Designing a minibinder against a DUF7674 domain-containing protein

The target, a DUF7674 domain-containing protein from Candidatus Paracaedibacteraceae: MSRFDFSKYCNDKLFATFPKLFKDDRYKKIIHETLGDPELTAHTIYEDVFFDYVFSLISEDSLKNKAEIKKAFELIEELANHEDIETRCVVDVSFIEPLLAKLKPTRDIEKYLGSKSLEMAREIGASMFGFNPITWEKEED

The starting binder, 76 residues long: MTEEERREMIRELREAIRLLRRAIEIDDSAKARMYLAQAEQYLRDLENGRVYFTLEEYLRAIYRIKILVRRAFRRA

Backbone model:
């Protein structure tokens, strides 16, 4: 595939954007353990650290988190538009997929995702979750 | 998809399937069996020279499997 080190790029981008996550007691053990796994380190950090953090902010449902949540989804949209396929896969598999699994009501995903990441979410929602890509309702018998 | 990319996806799918079968022996689940069925179909298609999906779609399937396998072995 590509010589591009997508794992380093993704992890560096995240911690440059949210440097406090690198020192957060909830995540520092996970971060240190996975940095030695070049194939899956970005996937692990984006799901177990970044998504966990962002979903906790969404779940708190506080106006004071609005700017932080926006910054997070702006990073997701930037990576979703990246030229490197494996970088886009990190966003898809390790952030958007768990978001689709946990966000209730699912239609609220349109409030957070930009254009490219929303396109990914519609595809994943339909193919993996059986969601109608317009209504976000599960198809029934 | 280039011929080189197709051969690489075949190689990756074979390895992912091998690992997933071992993971199912440890922690059998409906999700794991669904991923296995999809990966086996993708592999058969590519081995027969039939490319129905994008490189990105094949890579996503491979990464989903590898992550699931990692988690199954950590819980076993």
């Amino acid at each position: 595939m590509s010589r591009f080190d997508f794992s380093k790029y993704c992890n560096d981008k995240l911690f440059a954007t949210f440097p406090k996550l690198f020192k957060d007691d909830r995540y520092k053990k996970i971060i240190h353990e996975t940095l030695g796994d070049p194939e899956l380190t970005a996937h692990t950090i984006y799901e177990d650290v970044f998504f966990d953090y962002v979903f906790s902010l969404i779940s708190e449902d506080s106006l004071k988190n609005k700017a932080e949540i926006k910054k997070a989804f702006e990073l997701i949209e930037e990576l979703a538009n990246h030229e490197d396929i494996e970088t886009r896969c990190v966003v898809d598999v390790s952030f958007i997929e768990p978001l689709l699994a946990k966000l209730k009501p699912t239609r609220d995903i349109e409030k957070y995702l930009g254009s490219k990441s929303l396109e990914m979410a519609r595809e994943i929602g339909a193919s993996m979750f059986g969601f109608n890509p317009i209504t976000w309702e599960k198809e029934e018998d | 998809m280039t011929e080189e990319e197709r051969r690489e996806m075949i190689r990756e799918l074979r390895e992912a399937i091998r690992l997933l079968r071992r993971a199912i022996e440890i922690d059998d689940s409906a999700k794991a069996r669904m991923y296995l069925a999809q990966a086996e179909q993708y592999l058969r298609d590519l081995e027969n020279g039939r490319v129905y999906f994008t490189l990105e779609e094949y890579l996503r399937a491979i990464y989903r499997i590898k992550i699931l396998v990692r988690r199954a072995f950590r819980r076993a």

The target site is mostly helical and strongly acidic. Its D37, E39, E47, D48, E86, D92, E97 and E123 lie among nonpolar residues such as F6, L40, I85, V93 and M128, and the binder meets it mainly through helix 3. All structures and outcomes here are computed, not measured, with each effect judged by comparing predicted interfaces. Each mutant is built from and compared with the working design, the best so far. Edits always name binder residues.

1. Does R22→E, at a helix 1 position with no lasting target contact, improve recognition of the target? Result: No, predicted recognition is about the same. Glutamate also stays clear of the target, which probably explains why reversing the charge matters little. The starting binder remains the working design.

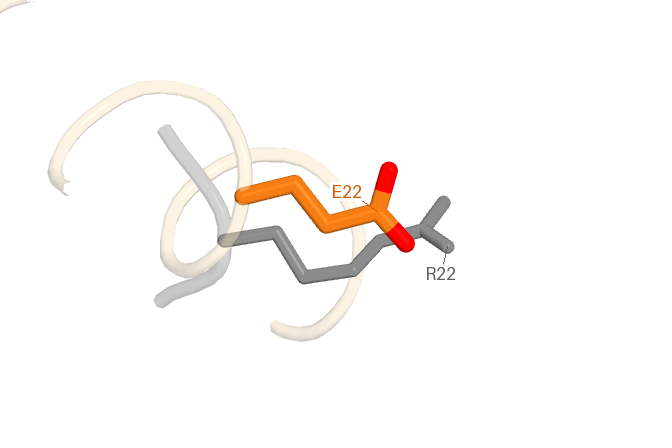
R22→E, with the old side chain gray and the new one orange; target residues, blue in close-ups, are too distant to draw here. The close-ups each come from a single predicted structure, whose polar contacts are dashed; the discussion ignores those that don't recur across predictions.

2. Binder Y63, on helix 3, rests against target F6, L40 and H43 and hydrogen-bonds to E86. On helix 1, E8 touches target M1 and E5 has no partner. Would E5→N/E8→S/Y63→N hurt the binder's grip? Result: Yes, it is predicted to weaken binding. N63 reaches only target H43, while N5 and S8 engage nothing. Losing the ring is the likeliest cause, though the edits are not separated.

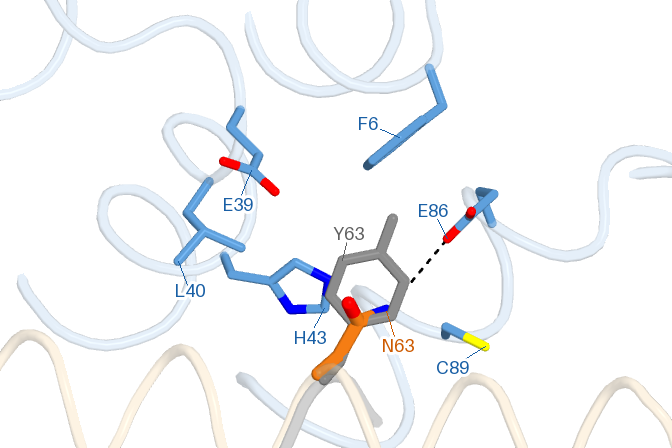
Y63→N among target F6, L40, H43 and E86.

3. On helix 3, R64 forms salt bridges with target D92 and E97 and lies against V93 and M128. Does R64→Q hurt binding? Result: Yes, predicted binding suffers greatly. Glutamine keeps the nonpolar contacts and hydrogen-bonds to target E97, suggesting that this design depends on the lost charge pairing.

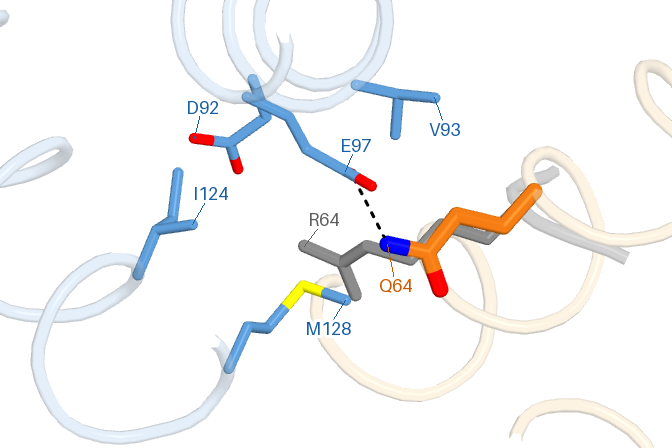
R64→Q beside target D92, V93, E97 and M128.

4. M9 on helix 1 touches target M1, while R60 on helix 3 pairs with target D92 and contacts V93. Does M9→F/R60→L improve recognition? Result: No, modelled recognition worsens. F9 finds no stable partner and L60 meets only target C89. Leucine cannot replace the salt bridge, though either edit may contribute.

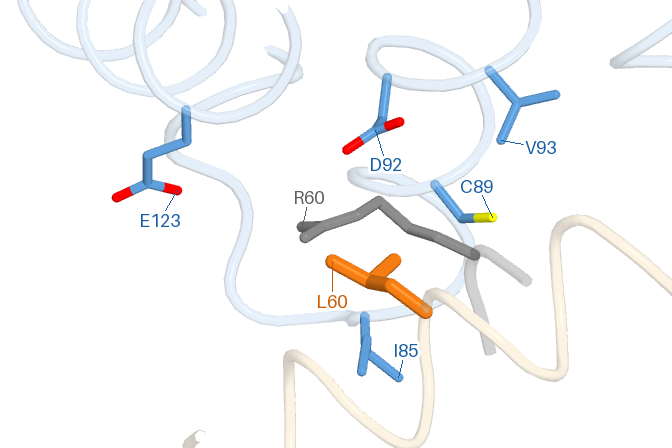
R60→L near target C89, D92 and V93.

5. K66 on helix 3 leans on target L40 and pairs with E39. Would R60→A/K66→R, which also removes a partner of target D92, loosen the grip? Result: Yes, weaker binding is expected. R66 keeps the bridge to target E39 but loses the packing, and A60 hardly reaches the target. Either loss could matter.

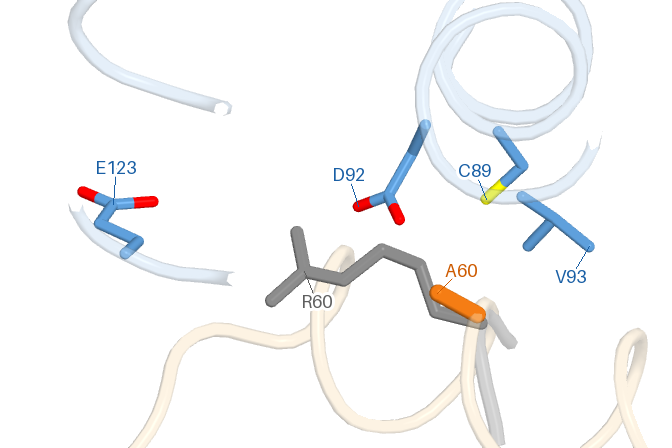
R60→A near target C89, D92 and V93.

6. Further along helix 3 from K66, the partner of target E39, binder R74 only grazes target E33. Does K66→E/R74→T hurt binding? Result: Yes, it hurts predicted binding. E66 just brushes target L40, and T74 holds nothing. Putting an acid near target E39 plausibly turns attraction into repulsion, although that edit is not tested alone.

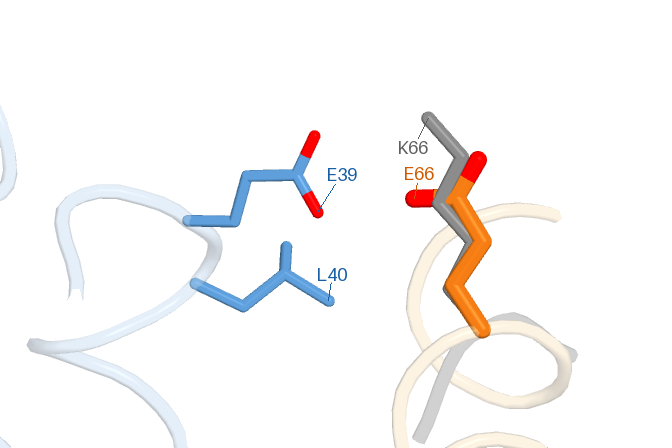
K66→E beside target E39 and L40.

7. On helix 3, L59 touches target I85 and I67 touches target H43, while L46 on helix 2 has no target partner. Does L46→A/L59→V/I67→V improve recognition? Result: Yes, predicted recognition improves, and this mutant replaces the starting binder as the working design. V59 meets target I85 and C89, and V67 still meets target H43. Binder M34, Y35 and Y63 gain contacts too, though the first two also do so in poorer mutants. Smaller side chains may let helix 3 seat better.

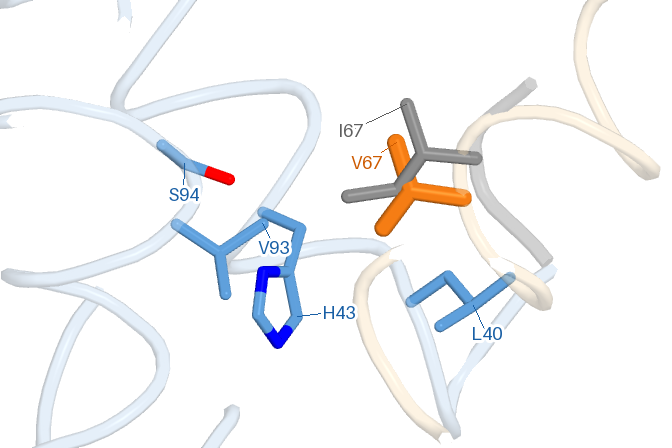
I67→V near target L40, H43 and V93.

8. Would Y63→R, replacing the ring nestled among target F6, L40, H43 and E86, hurt the grip? Result: Yes, binding is predicted to weaken. Arginine forms a salt bridge with target E86 and touches C89, but gives up F6, L40 and H43. As with asparagine, the ring's broad packing seems hard to replace.

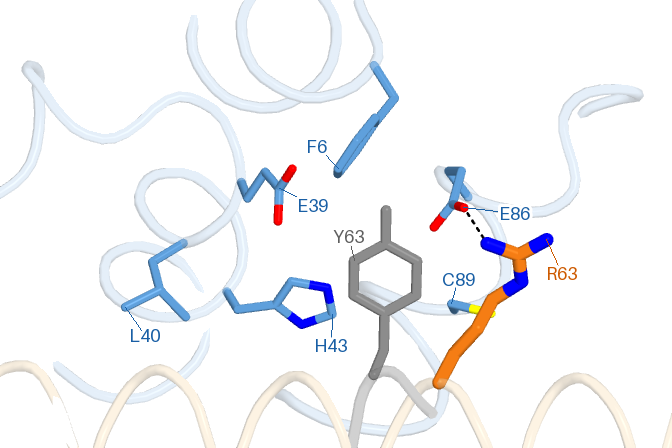
Y63→R among target F6, L40, H43, E86 and C89.

9. R71 on helix 3 pairs with target E47 and D48. Does R71→Y hurt binding? Result: Yes, computed binding is weaker. Tyrosine lies against target D48 and hydrogen-bonds to it, but a neutral side chain probably serves these adjacent acids less well than a positive one.

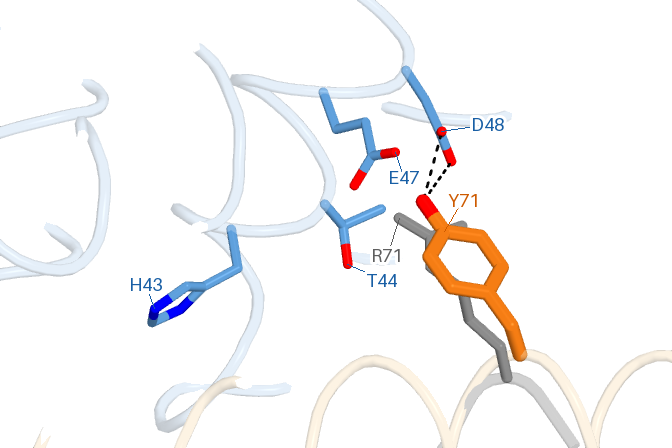
R71→Y beside target E47 and D48.

10. M34 on helix 2 rests against target M128. Does M34→K improve recognition? Result: Yes, modelled recognition improves, and K34 joins the working design. Lysine keeps that contact and hydrogen-bonds to the backbone of target S127. Its long carbon chain seems to stand in for methionine while its tip adds a polar link.

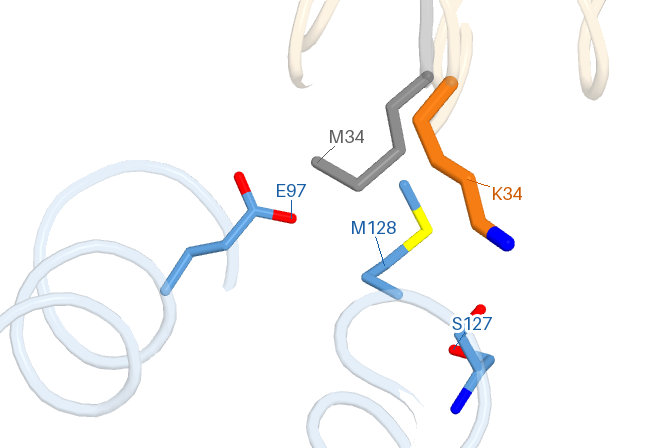
M34→K near target E97, S127 and M128.

11. Binder R60 now forms salt bridges with target D92 and E123. Would R60→Q hurt the grip? Result: Yes, predicted binding is far weaker. Glutamine touches target C89 and hydrogen-bonds to D92, but the bridges are gone. This lone edit points to a need for positive charge, consistent with the leucine and alanine mutants.

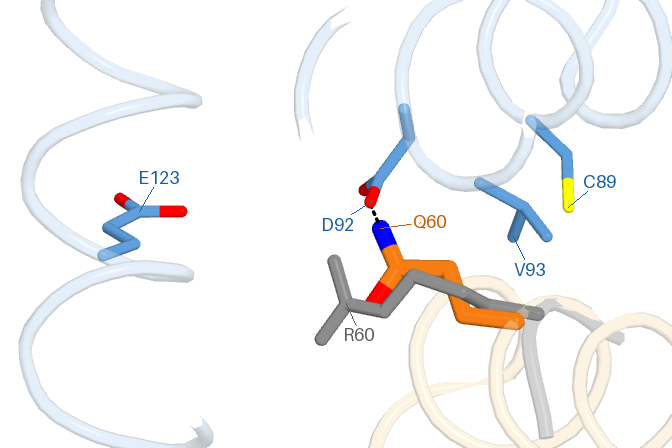
R60→Q beside target C89, D92 and E123.

12. Binder V59 sits against target I85 and C89. Does V59→L, restoring the original residue, hurt binding? Result: Yes, it hurts modelled binding. Although larger, leucine only skims those residues. Valine's compact shape apparently fits better, so L59→V probably contributes to the gain in mutant 7.

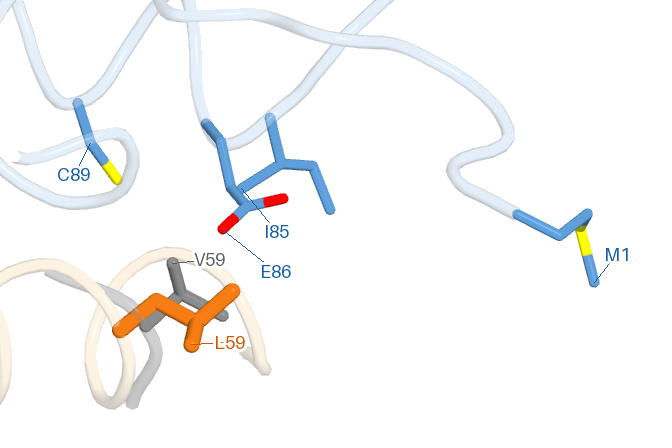
V59→L beside target I85 and C89.

13. E56 on helix 3 touches target I85 and pairs with R88, while binder R74 grazes target T34, D37 and T44. Does E56→H/R74→K improve recognition? Result: Yes, predicted recognition improves, and both edits enter the working design. H56 lies against target R88 and hydrogen-bonds to D92, while K74 has no lasting contact. Trading an acid for a hydrogen-bond donor may suit this acidic surface, but neither edit is isolated.

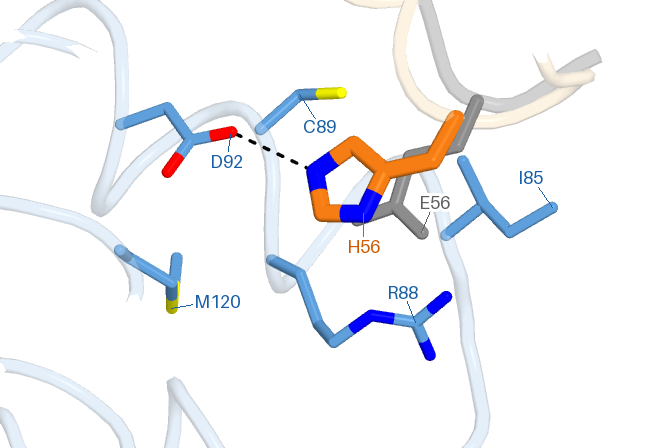
E56→H near target I85, R88 and D92.

14. E57 on helix 3 sits near the like-charged target E123. Binder K31 (helix 2) and A61 (helix 3) have no firm target contacts. Would K31→R/E57→Q/A61→L hurt the grip? Result: Yes, weaker binding is expected. R31 bridges to target E47 and E97, Q57 scarcely meets target E123, and L61 engages nothing. These seemingly favorable contacts do not explain the decline.

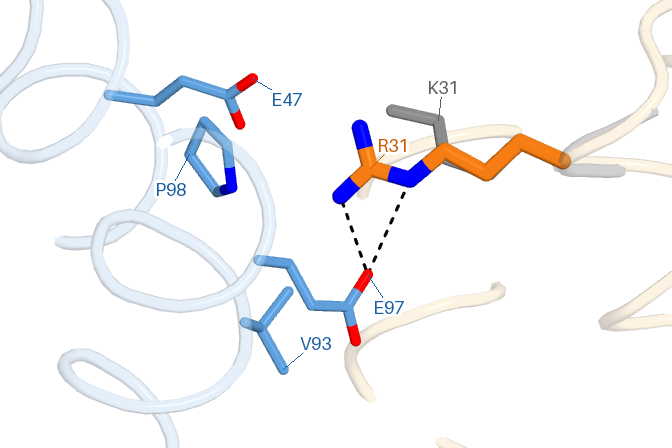
K31→R near target E47 and E97.

15. Binder R64 now contacts target V93 and M128 and pairs only with E97, while binder K31 remains unpartnered. Does K31→R/R64→Q hurt binding? Result: No, predicted binding is essentially unchanged, and the working design stays. R31 again bridges to target E47 and E97, while Q64 touches target V93 and hydrogen-bonds to E97. The edits could offset each other, or each could matter little.

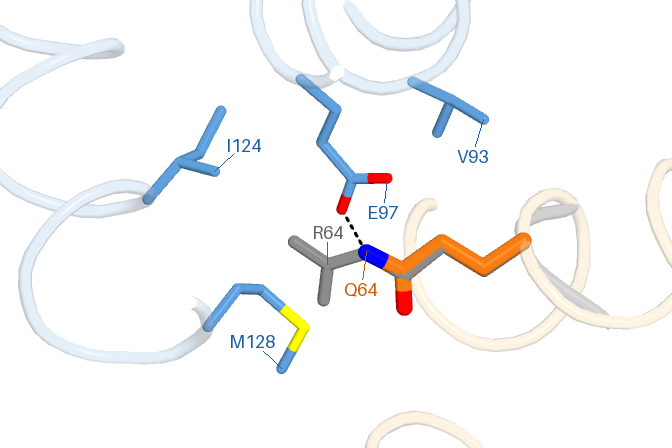
R64→Q near target V93, E97 and M128.

16. Does R64→Q alone, giving up that salt bridge to target E97, improve recognition? Result: No, computed recognition holds about steady, and R64 is retained. Glutamine makes the same contacts as in mutant 15, so it appears to need no rescue by R31. The contrast with mutant 3 may arise because R64 no longer pairs with target D92, which binder H56 and R60 now engage.

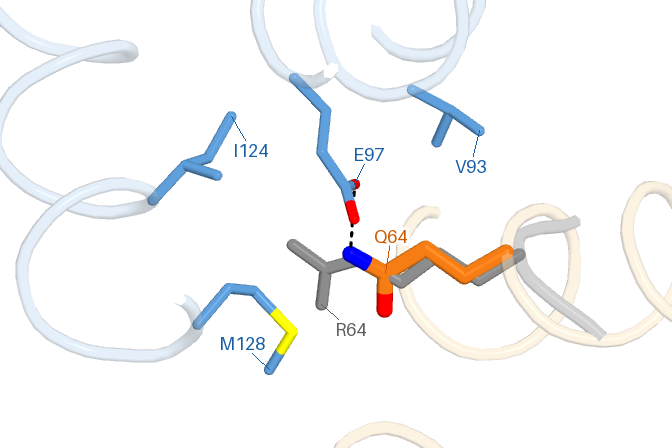
R64→Q beside target V93, E97, I124 and M128.

The best design is mutant 13, carrying M34→K/L46→A/E56→H/L59→V/I67→V/R74→K. Its interface is confidently predicted and ranks far above the starting one.

Its sequence: MTEEERREMIRELREAIRLLRRAIEIDDSAKARKYLAQAEQYLRDAENGRVYFTLHEYVRAIYRIKVLVRRAFKRA

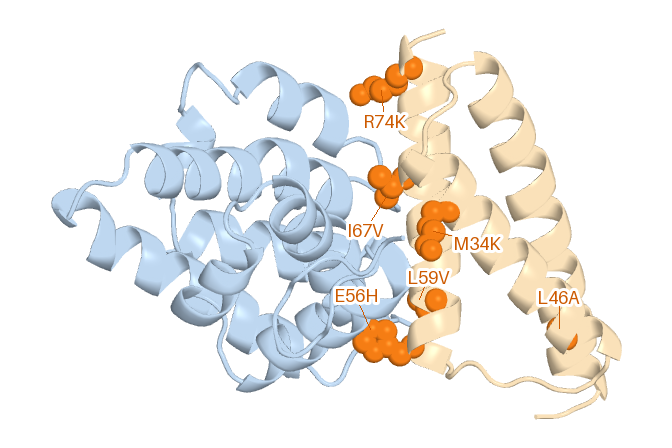
The final complex, with the target pale blue, the binder pale orange and side chains that differ from the start as orange spheres.

Against this target, the predictions favor a helix that offers positive charges around an aromatic anchor. Binder R60 pairs with target D92 and E123, and binder R71 with target E47 and D48. Binder K66 and R70 meet target E39 and D37 respectively, though neither is tested alone. Tyrosine suits binder position 63, compact valine suits 59, and lysine suits 34 beside target M128. Binder H56 and V67 are favored only as parts of combined edits, and the need for arginine at 64 depends on the rest of the design. The predictions argue against neutralizing 60 or 71, replacing the ring at 63, restoring leucine at 59 and, less certainly, placing an acid at 66. Even on so acidic a surface, an extra salt bridge does not guarantee better predicted binding.